Minibinder design against a CXXC motif zinc-binding protein from Cyperoideae

A histidine on a loop of the target sat where several strands of the binder came together, next to an edge of the target's β-sheet. The target was a CXXC motif containing zinc-binding protein from Cyperoideae, possibly a single domain of it, and the binder was an 81-residue miniprotein. All structures and binding effects here came from computation, and none was measured.

Target: MVYVALFITAELEGLTNLQPRNGFDDPDHPYIFKLKCENCGEISKKPSCVSLSEQVPLPNGRGTVQMIQKCKLCDREGTVKIISGQGKPLTEFHGQNRQHVQLVIFDCHGLSPVEFSFGGQWKAESTKSKTTFEIDLSRGEFADYDEDGV

Starting design: MKIKNLEILIIKMGEEVFDLFKDLEIYYVEDENGNEYYDFRFKRKGKTKRFRAVNIDDAFAEFESSDGDEEVDIEIEVQKQ

Co-folded model of the target and the binder:
Amino acid sequence: MVYVALFITAELEGLTNLQPRNGFDDPDHPYIFKLKCENCGEISKKPSCVSLSEQVPLPNGRGTVQMIQKCKLCDREGTVKIISGQGKPLTEFHGQNRQHVQLVIFDCHGLSPVEFSFGGQWKAESTKSKTTFEIDLSRGEFADYDEDGV
Amino acid sequence: MKIKNLEILIIKMGEEVFDLFKDLEIYYVEDENGNEYYDFRFKRKGKTKRFRAVNIDDAFAEFESSDGDEEVDIEIEVQKQ
Repeated sequence: MVYVALFITAELEGLTNLQPRNGFDDPDHPYIFKLKCENCGEISKKPSCVSLSEQVPLPNGRGTVQMIQKCKLCDREGTVKIISGQGKPLTEFHGQNRQHVQLVIFDCHGLSPVEFSFGGQWKAESTKSKTTFEIDLSRGEFADYDEDGV
Repeated sequence: MKIKNLEILIIKMGEEVFDLFKDLEIYYVEDENGNEYYDFRFKRKGKTKRFRAVNIDDAFAEFESSDGDEEVDIEIEVQKQ
């Protein structure tokens, strides 16, 4: 049984409050990762995606998780559960100081999330114009002009 | 407007230290001698505790407390985008 926490930082220029597009409690925000088997070390070839709105009953009938998967190599079953309410926006101040902020925590059994992808479902706010921009981080970076902020 | 040099810390801990994840703050710090490290700050049993990881490849942590050292086994992986 393992907890996996993601903490993030980035250099922000002209932007603050980087966060999931519809907030940290958005039940549909996609967390994208590959899975590592804790028994044999096999890493999945394709990424998986989980969100809070996915609810899979545990075999013991006590509660739900976001994912139940078997390792494709050793056939052992594992689970991933999102622990909600833990994320904080990444501010310009955090970026300037290389301070990391918490994004999400997973409660994991038998499988561990690895190789995370940010994807395209983010937002941030211009520090000058206060305009909110939709941010796509699928390529590991973002650049654009703020027409109102120059 | 730019976002670049994304960095993810993937922090893996056992069940006994779960409460650290709720209150964990991570600072990148340079001390007066020029040494750089990640400073992990959390609360445990009502007390503020700190530990440091000066090299992510080392993947270990030391706690500092008024009552002596308490070891916490964590695994840290850095993913740069």

The binder's first strand paired with target Glu11, Glu13, Phe142 and Asp144. Its second ran along the target from Tyr3 to Thr9, and its third followed the loop from Arg98 to His100. In each round, a script made swaps in the working design, the best one up to that point.

Round 1 tried Y28I. Binder Tyr28, on the third strand, had rested against target Arg98 and hydrogen-bonded to it. Following Y28I, the predicted complex was more stable, and the swap entered the working design. Ile28 made a backbone hydrogen bond with Arg98 and touched His100 too, while binder Glu36 gained a salt bridge to Arg98. The smaller, β-branched side chain probably let the strand settle closer to the loop.

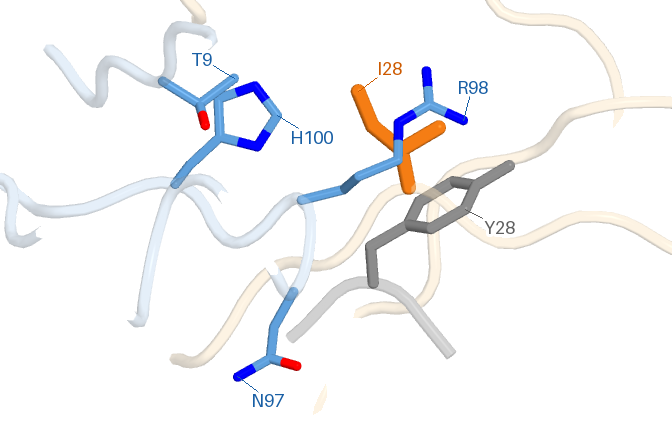
Y28I with target Thr9, Asn97, Arg98 and His100, the old side chain in gray, the new in orange and the target's residues in blue. Here and below, any dashes link polar atoms that lie close in one sampled model; the text follows the consensus of the predictions, so the two can differ.

Round 2 tried M1P. Binder Met1 had touched target Leu15, Ser126, Phe133, Asp144 and Asp146. The binder with M1P was a comparable predicted hit to the working design, which stayed as it was. Pro1 kept Leu15, Phe133 and a backbone hydrogen bond to Asp144, so a compact nonpolar ring seemed sufficient at the chain's start.

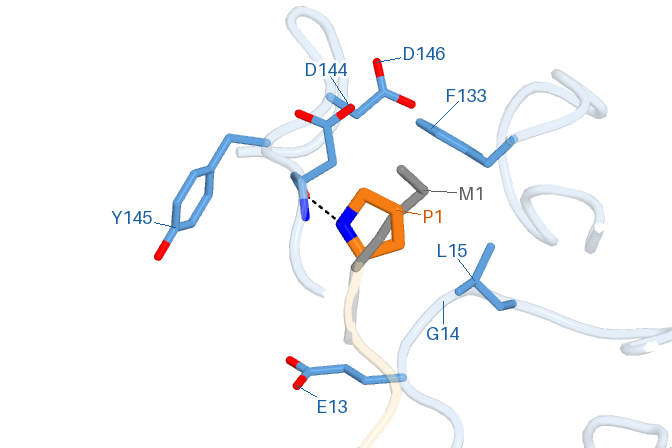
M1P with target Gly14, Leu15, Phe133 and Asp144.

Round 3 tried I8Q/F18A. Binder Ile8, on the second strand, had leaned on target Phe118, and Phe18, in the first helix, on target Tyr3, Ile83 and Ile105. According to the model, the pair likely diminished binding. Gln8 left Phe118 and hydrogen-bonded to the backbone of target Phe116, while Ala18 reached only Tyr3. Both swaps gave up nonpolar contact, and either could have been responsible.

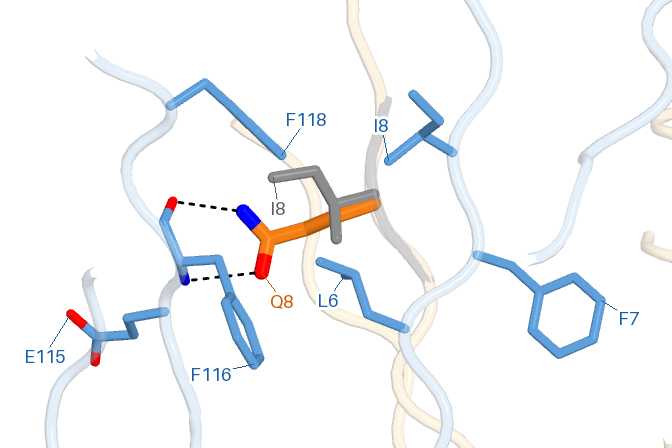
I8Q with target Glu115, Phe116 and Phe118.

Round 4 tried L6E/I10L. Binder Leu6, in a loop, had met target Phe118 and Gly140, while Ile10 only grazed the surface around target Val114. L6E/I10L weakened predicted binding. Leu10 sat more firmly against target Val4, Leu6 and Val114, but Glu6 touched only target Ala10. A charge beside a nonpolar patch was a plausible cost, though neither swap was tried alone.

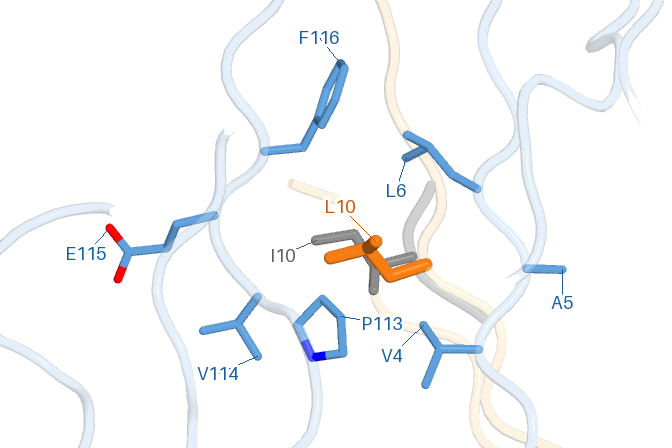
I10L with target Val4, Leu6 and Val114.

Round 5 tried M13W/F21N. Binder Met13 had paired through its backbone with target Tyr3, and the helix residue Phe21 had covered target Tyr3, Ala5, Phe7 and Ile105. In this variant, the modelled bond with the target was weaker than in the working design. Trp13 spread over Tyr3, Val4, Ala5 and Ile105, Asn21 moved to target Gln86, Lys88 and Gln102, and binder Phe18 lost its contacts. The bulky tryptophan, the polar asparagine or both apparently displaced the helix.

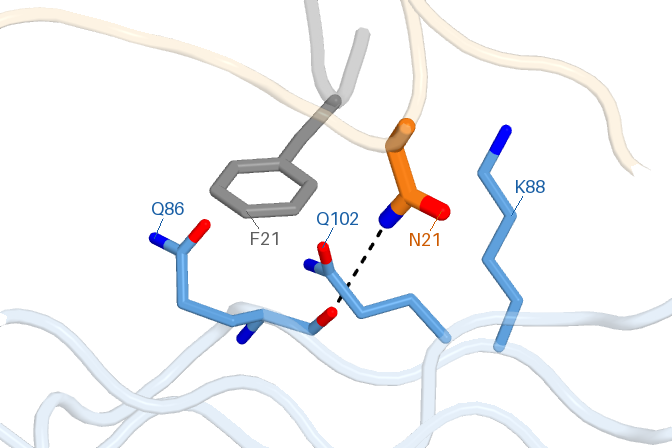
F21N with target Gln86, Lys88 and Gln102, the old binder laid onto the new pose.

Round 6 tried K2Y/F18H. Binder Lys2 had lain against target Glu13 and Ala143, and Phe18 against Tyr3, Ile83 and Ile105. Following these swaps, the complex was predicted to be about equally stable, and neither was kept. Tyr2 reproduced the lysine's contacts, including the backbone bond to Glu13, whereas His18 retained only Tyr3. Unless the effects cancelled, the phenylalanine's wider reach was dispensable.

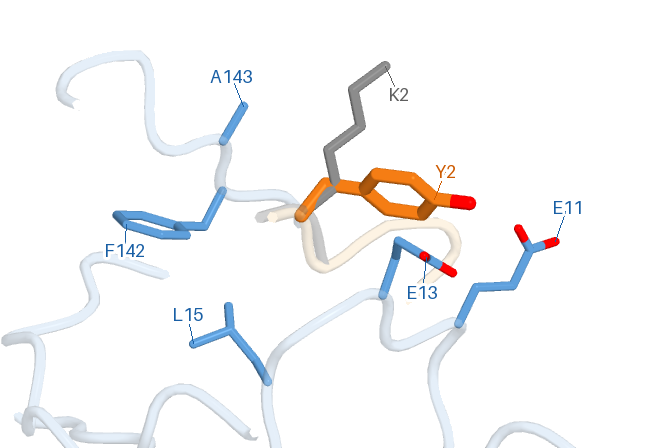
K2Y with target Glu13 and Ala143.

Round 7 tried L9F. Binder Leu9 had paired through its backbone with target Phe7 and set its side chain against His100. The binder with L9F was a weaker predicted hit than the working design. Phe9 kept both interactions, but binder Tyr38 lost His100 and binder Phe21 lost Phe7. The larger ring may have crowded its neighbours.

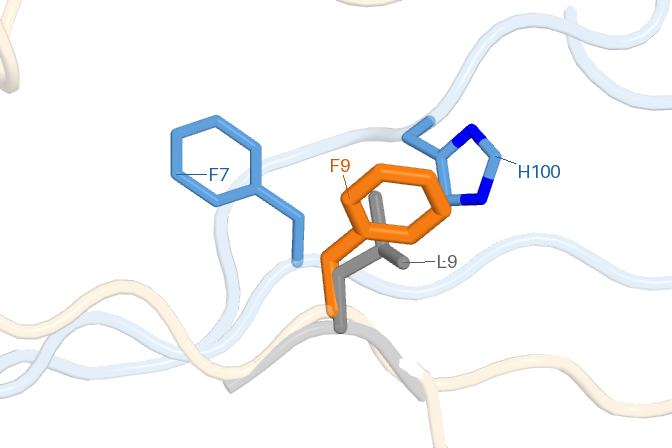
L9F with target Phe7 and His100.

Round 8 tried I11K. Binder Ile11 had touched the ring of target Phe7 and made a backbone bond with Ala5. From what the model said, I11K likely diminished binding. Lys11 kept the backbone bond but left Phe7, and binder Phe21 came away from Tyr3, Ala5 and Phe7. The charged side chain probably broke up a nonpolar cluster shared by strand and helix.

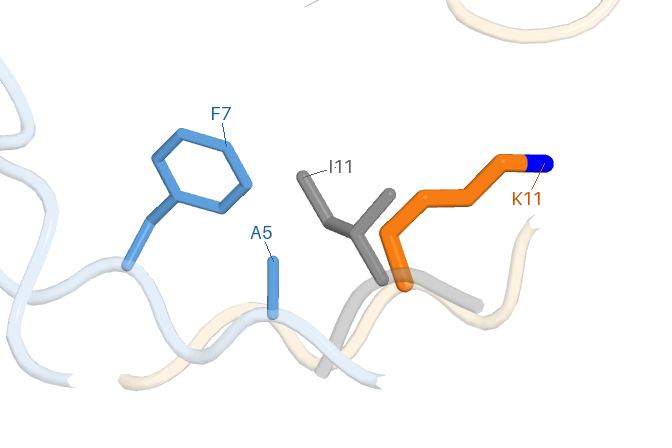
I11K with target Ala5 and Phe7.

Round 9 tried L9R, again replacing the binder leucine that met target Phe7 and His100. L9R greatly weakened predicted binding. Arg9 held the same contacts, so these did not explain the size of the drop, although binder Lys12 now lay near the like charge of target Lys36. Together with L9F, the result suggested a snug spot that took bulk poorly and a long, charged chain worse still.

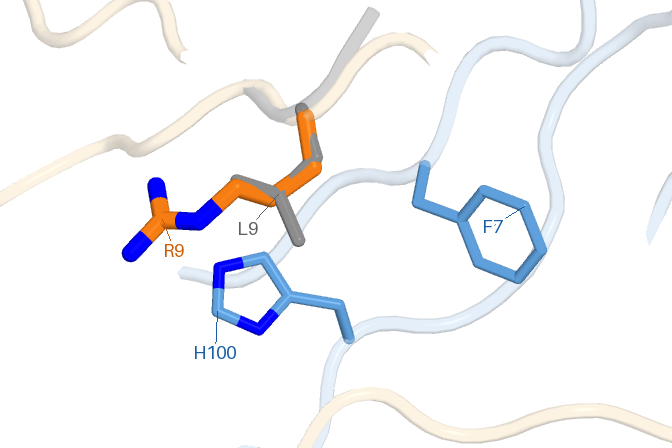
L9R with target Phe7 and His100.

Round 10 tried E7D/M13V, at opposite ends of the second strand. Binder Glu7 had hydrogen-bonded to target His100 and paired with Thr9, and Met13 had paired with Tyr3. In this variant, the computed bond was stronger than in the working design, and both swaps were carried forward. Asp7 and Val13 made the same contacts as their predecessors, leaving the gain unexplained. Shorter side chains may have cost less to hold in place, and valine suits strands, but neither swap could be credited separately.

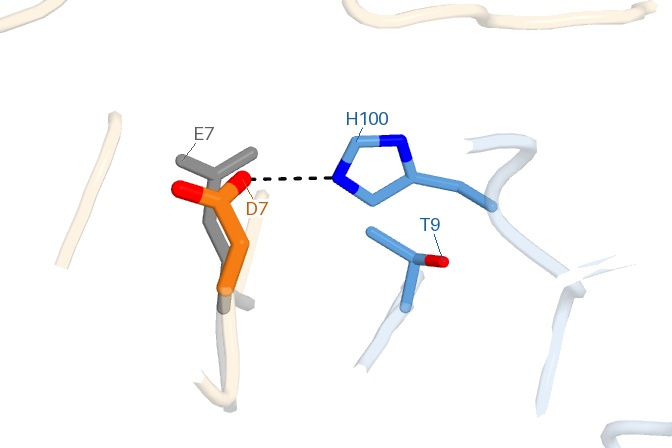
E7D with target Thr9 and His100.

Round 11 tried Y27F. Binder Tyr27, on the third strand, had rested on target Gln99. Following Y27F, the modelled complex was about as stable as before, and tyrosine stayed. Phe27 met Gln99 in the same way, suggesting that the hydroxyl added little.

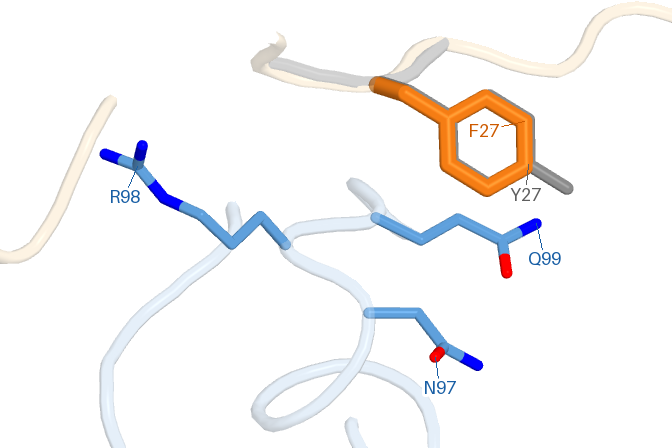
Y27F with target Asn97, Arg98 and Gln99.

Round 12 tried I26M. Binder Ile26 had touched both target Phe7 and His100 and made a backbone hydrogen bond with the histidine. The binder with I26M was a far weaker predicted hit than the working design. Met26 still reached both rings, but the backbone bond disappeared, as did the contact of binder Tyr38 with His100. Isoleucine's branched shape probably held the strand in a position that flexible methionine could not maintain.

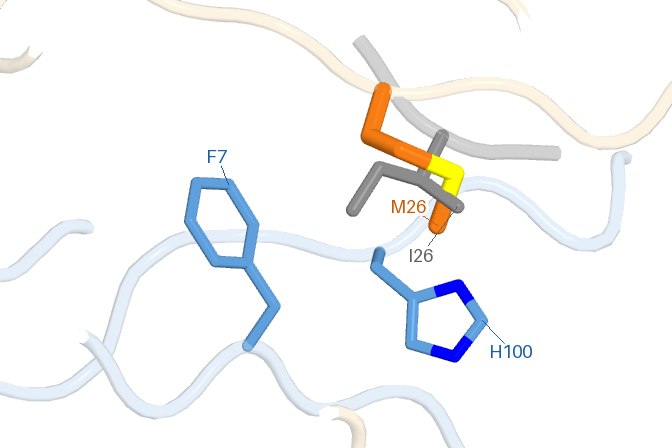
I26M with target Phe7 and His100.

Round 13 tried K2M/I26R. Binder Lys2 had met target Glu13 and Ala143, and Ile26 had bridged Phe7 and His100. In the model's view, the pair likely diminished binding by a large margin. Met2 stayed on Glu13 but lost Ala143, Arg26 found no lasting partner, and binder Asp7 lost its hydrogen bond to His100. Given round 12, position 26 was the likelier cause, though K2M was not tested alone.

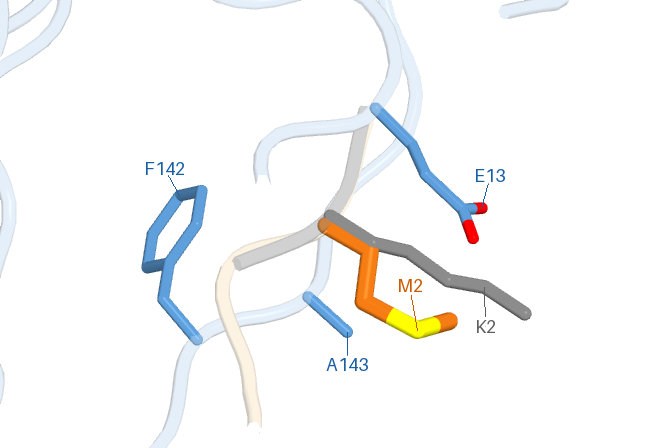
K2M with target Glu13, Phe142 and Ala143.

Round 14 tried M1P in the updated working design, where binder Met1 had touched target Leu15, Ser126 and Phe133 and made backbone bonds with Asp144 and Val150. M1P left predicted binding essentially unchanged and was not kept. Pro1 lost Ser126 and the bond to Val150, but its hold on Leu15, Phe133 and Asp144 again seemed enough.

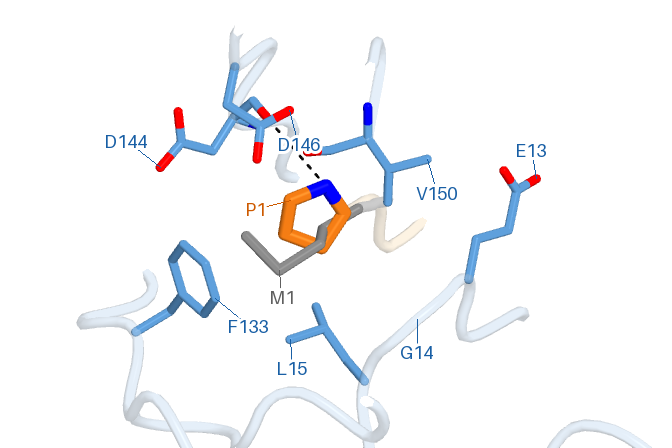
M1P with target Leu15, Phe133, Asp144 and Val150.

Round 15 tried L24A. Binder Leu24, in the loop after the first helix, had leaned on target Phe7. In the L24A variant, the predicted bond was weaker than in the working design. Ala24 made no persistent contact, and was presumably too short to help cover the ring.

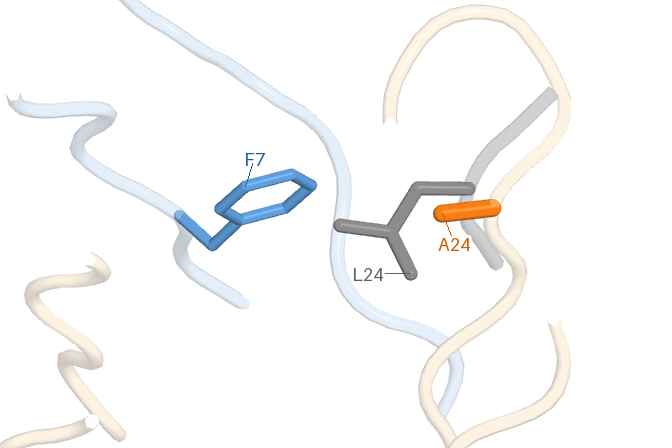
L24A with target Phe7.

Round 16 tried D7P. Binder Asp7 had hydrogen-bonded to the backbone of target Thr9 and to His100. Following D7P, the computed complex was less stable. Pro7 touched Thr9 but made neither bond. Proline has no backbone NH and no polar side chain, which likely accounted for the loss.

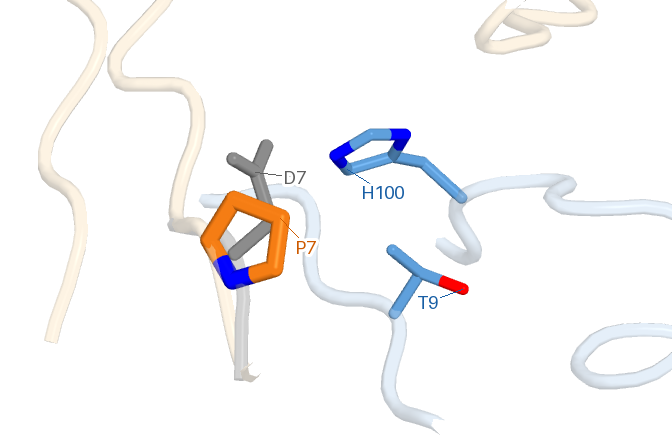
D7P with target Thr9 and His100.

Round 17 tried M1P/Y27F. Binder Met1 had sat against target Leu15, Ser126 and Phe133, and Tyr27 against Gln99. The binder with both swaps was a comparable predicted hit to the working design, and was set aside. Pro1 kept Leu15 and Phe133, and Phe27 kept Gln99, consistent with the neutral result of each swap alone.

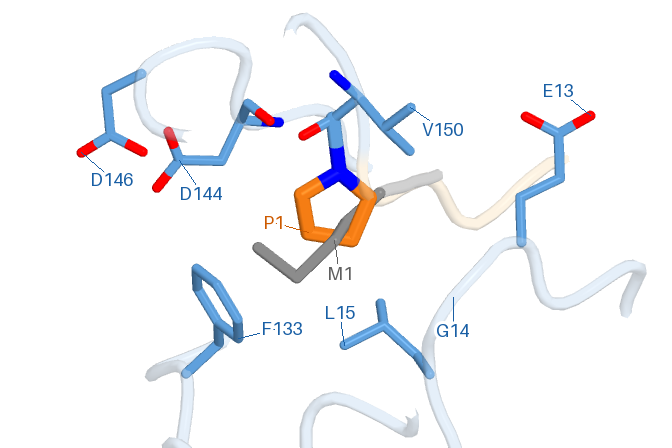
M1P with target Gly14, Leu15, Phe133, Asp144 and Val150.

The best design overall carried E7D/M13V/Y28I. Its interface was modelled with confidence, and its predicted binding was far better than that of the start.

Final design: MKIKNLDILIIKVGEEVFDLFKDLEIYIVEDENGNEYYDFRFKRKGKTKRFRAVNIDDAFAEFESSDGDEEVDIEIEVQKQ

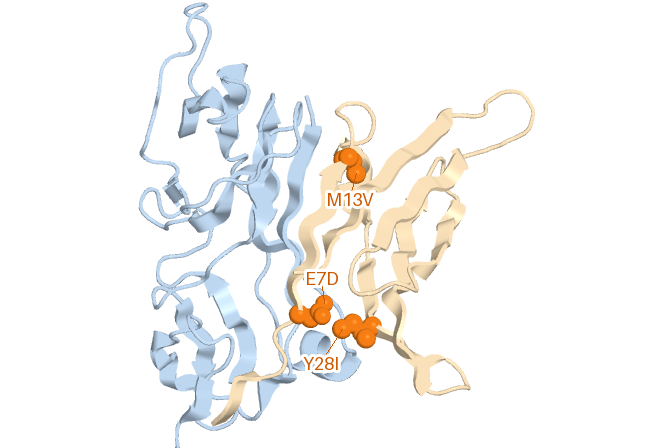
The whole final complex, with the target in pale blue, the binder in pale orange and the side chains that differ from the start as orange spheres.

The predictions favored a binder that paired its backbone with the target's strands and fitted closely around target Phe7 and His100. At those rings, they favored leucine at binder position 9, isoleucine at 11 and 26, and leucine over alanine at 24. Isoleucine at 28 suited the Arg98 loop better than tyrosine. Position 7 did best with an acidic residue hydrogen-bonded to His100, the preferred combination being Asp7 with Val13. Nonpolar residues at binder positions 6, 8 and 21 were also favored, though only on the evidence of paired swaps. Binder Ile3, nestled among target Leu12, Leu15, Leu18, Ile135, Leu137 and Phe142, was never varied.

Binder positions 1 and 27 tolerated the alternatives tried, as did 2 and 18 when changed together to tyrosine and histidine. The predictions argued against positive charge at 9, 11 or 26, extra bulk at 9 and proline at 7, and against even a mild change such as methionine at 26.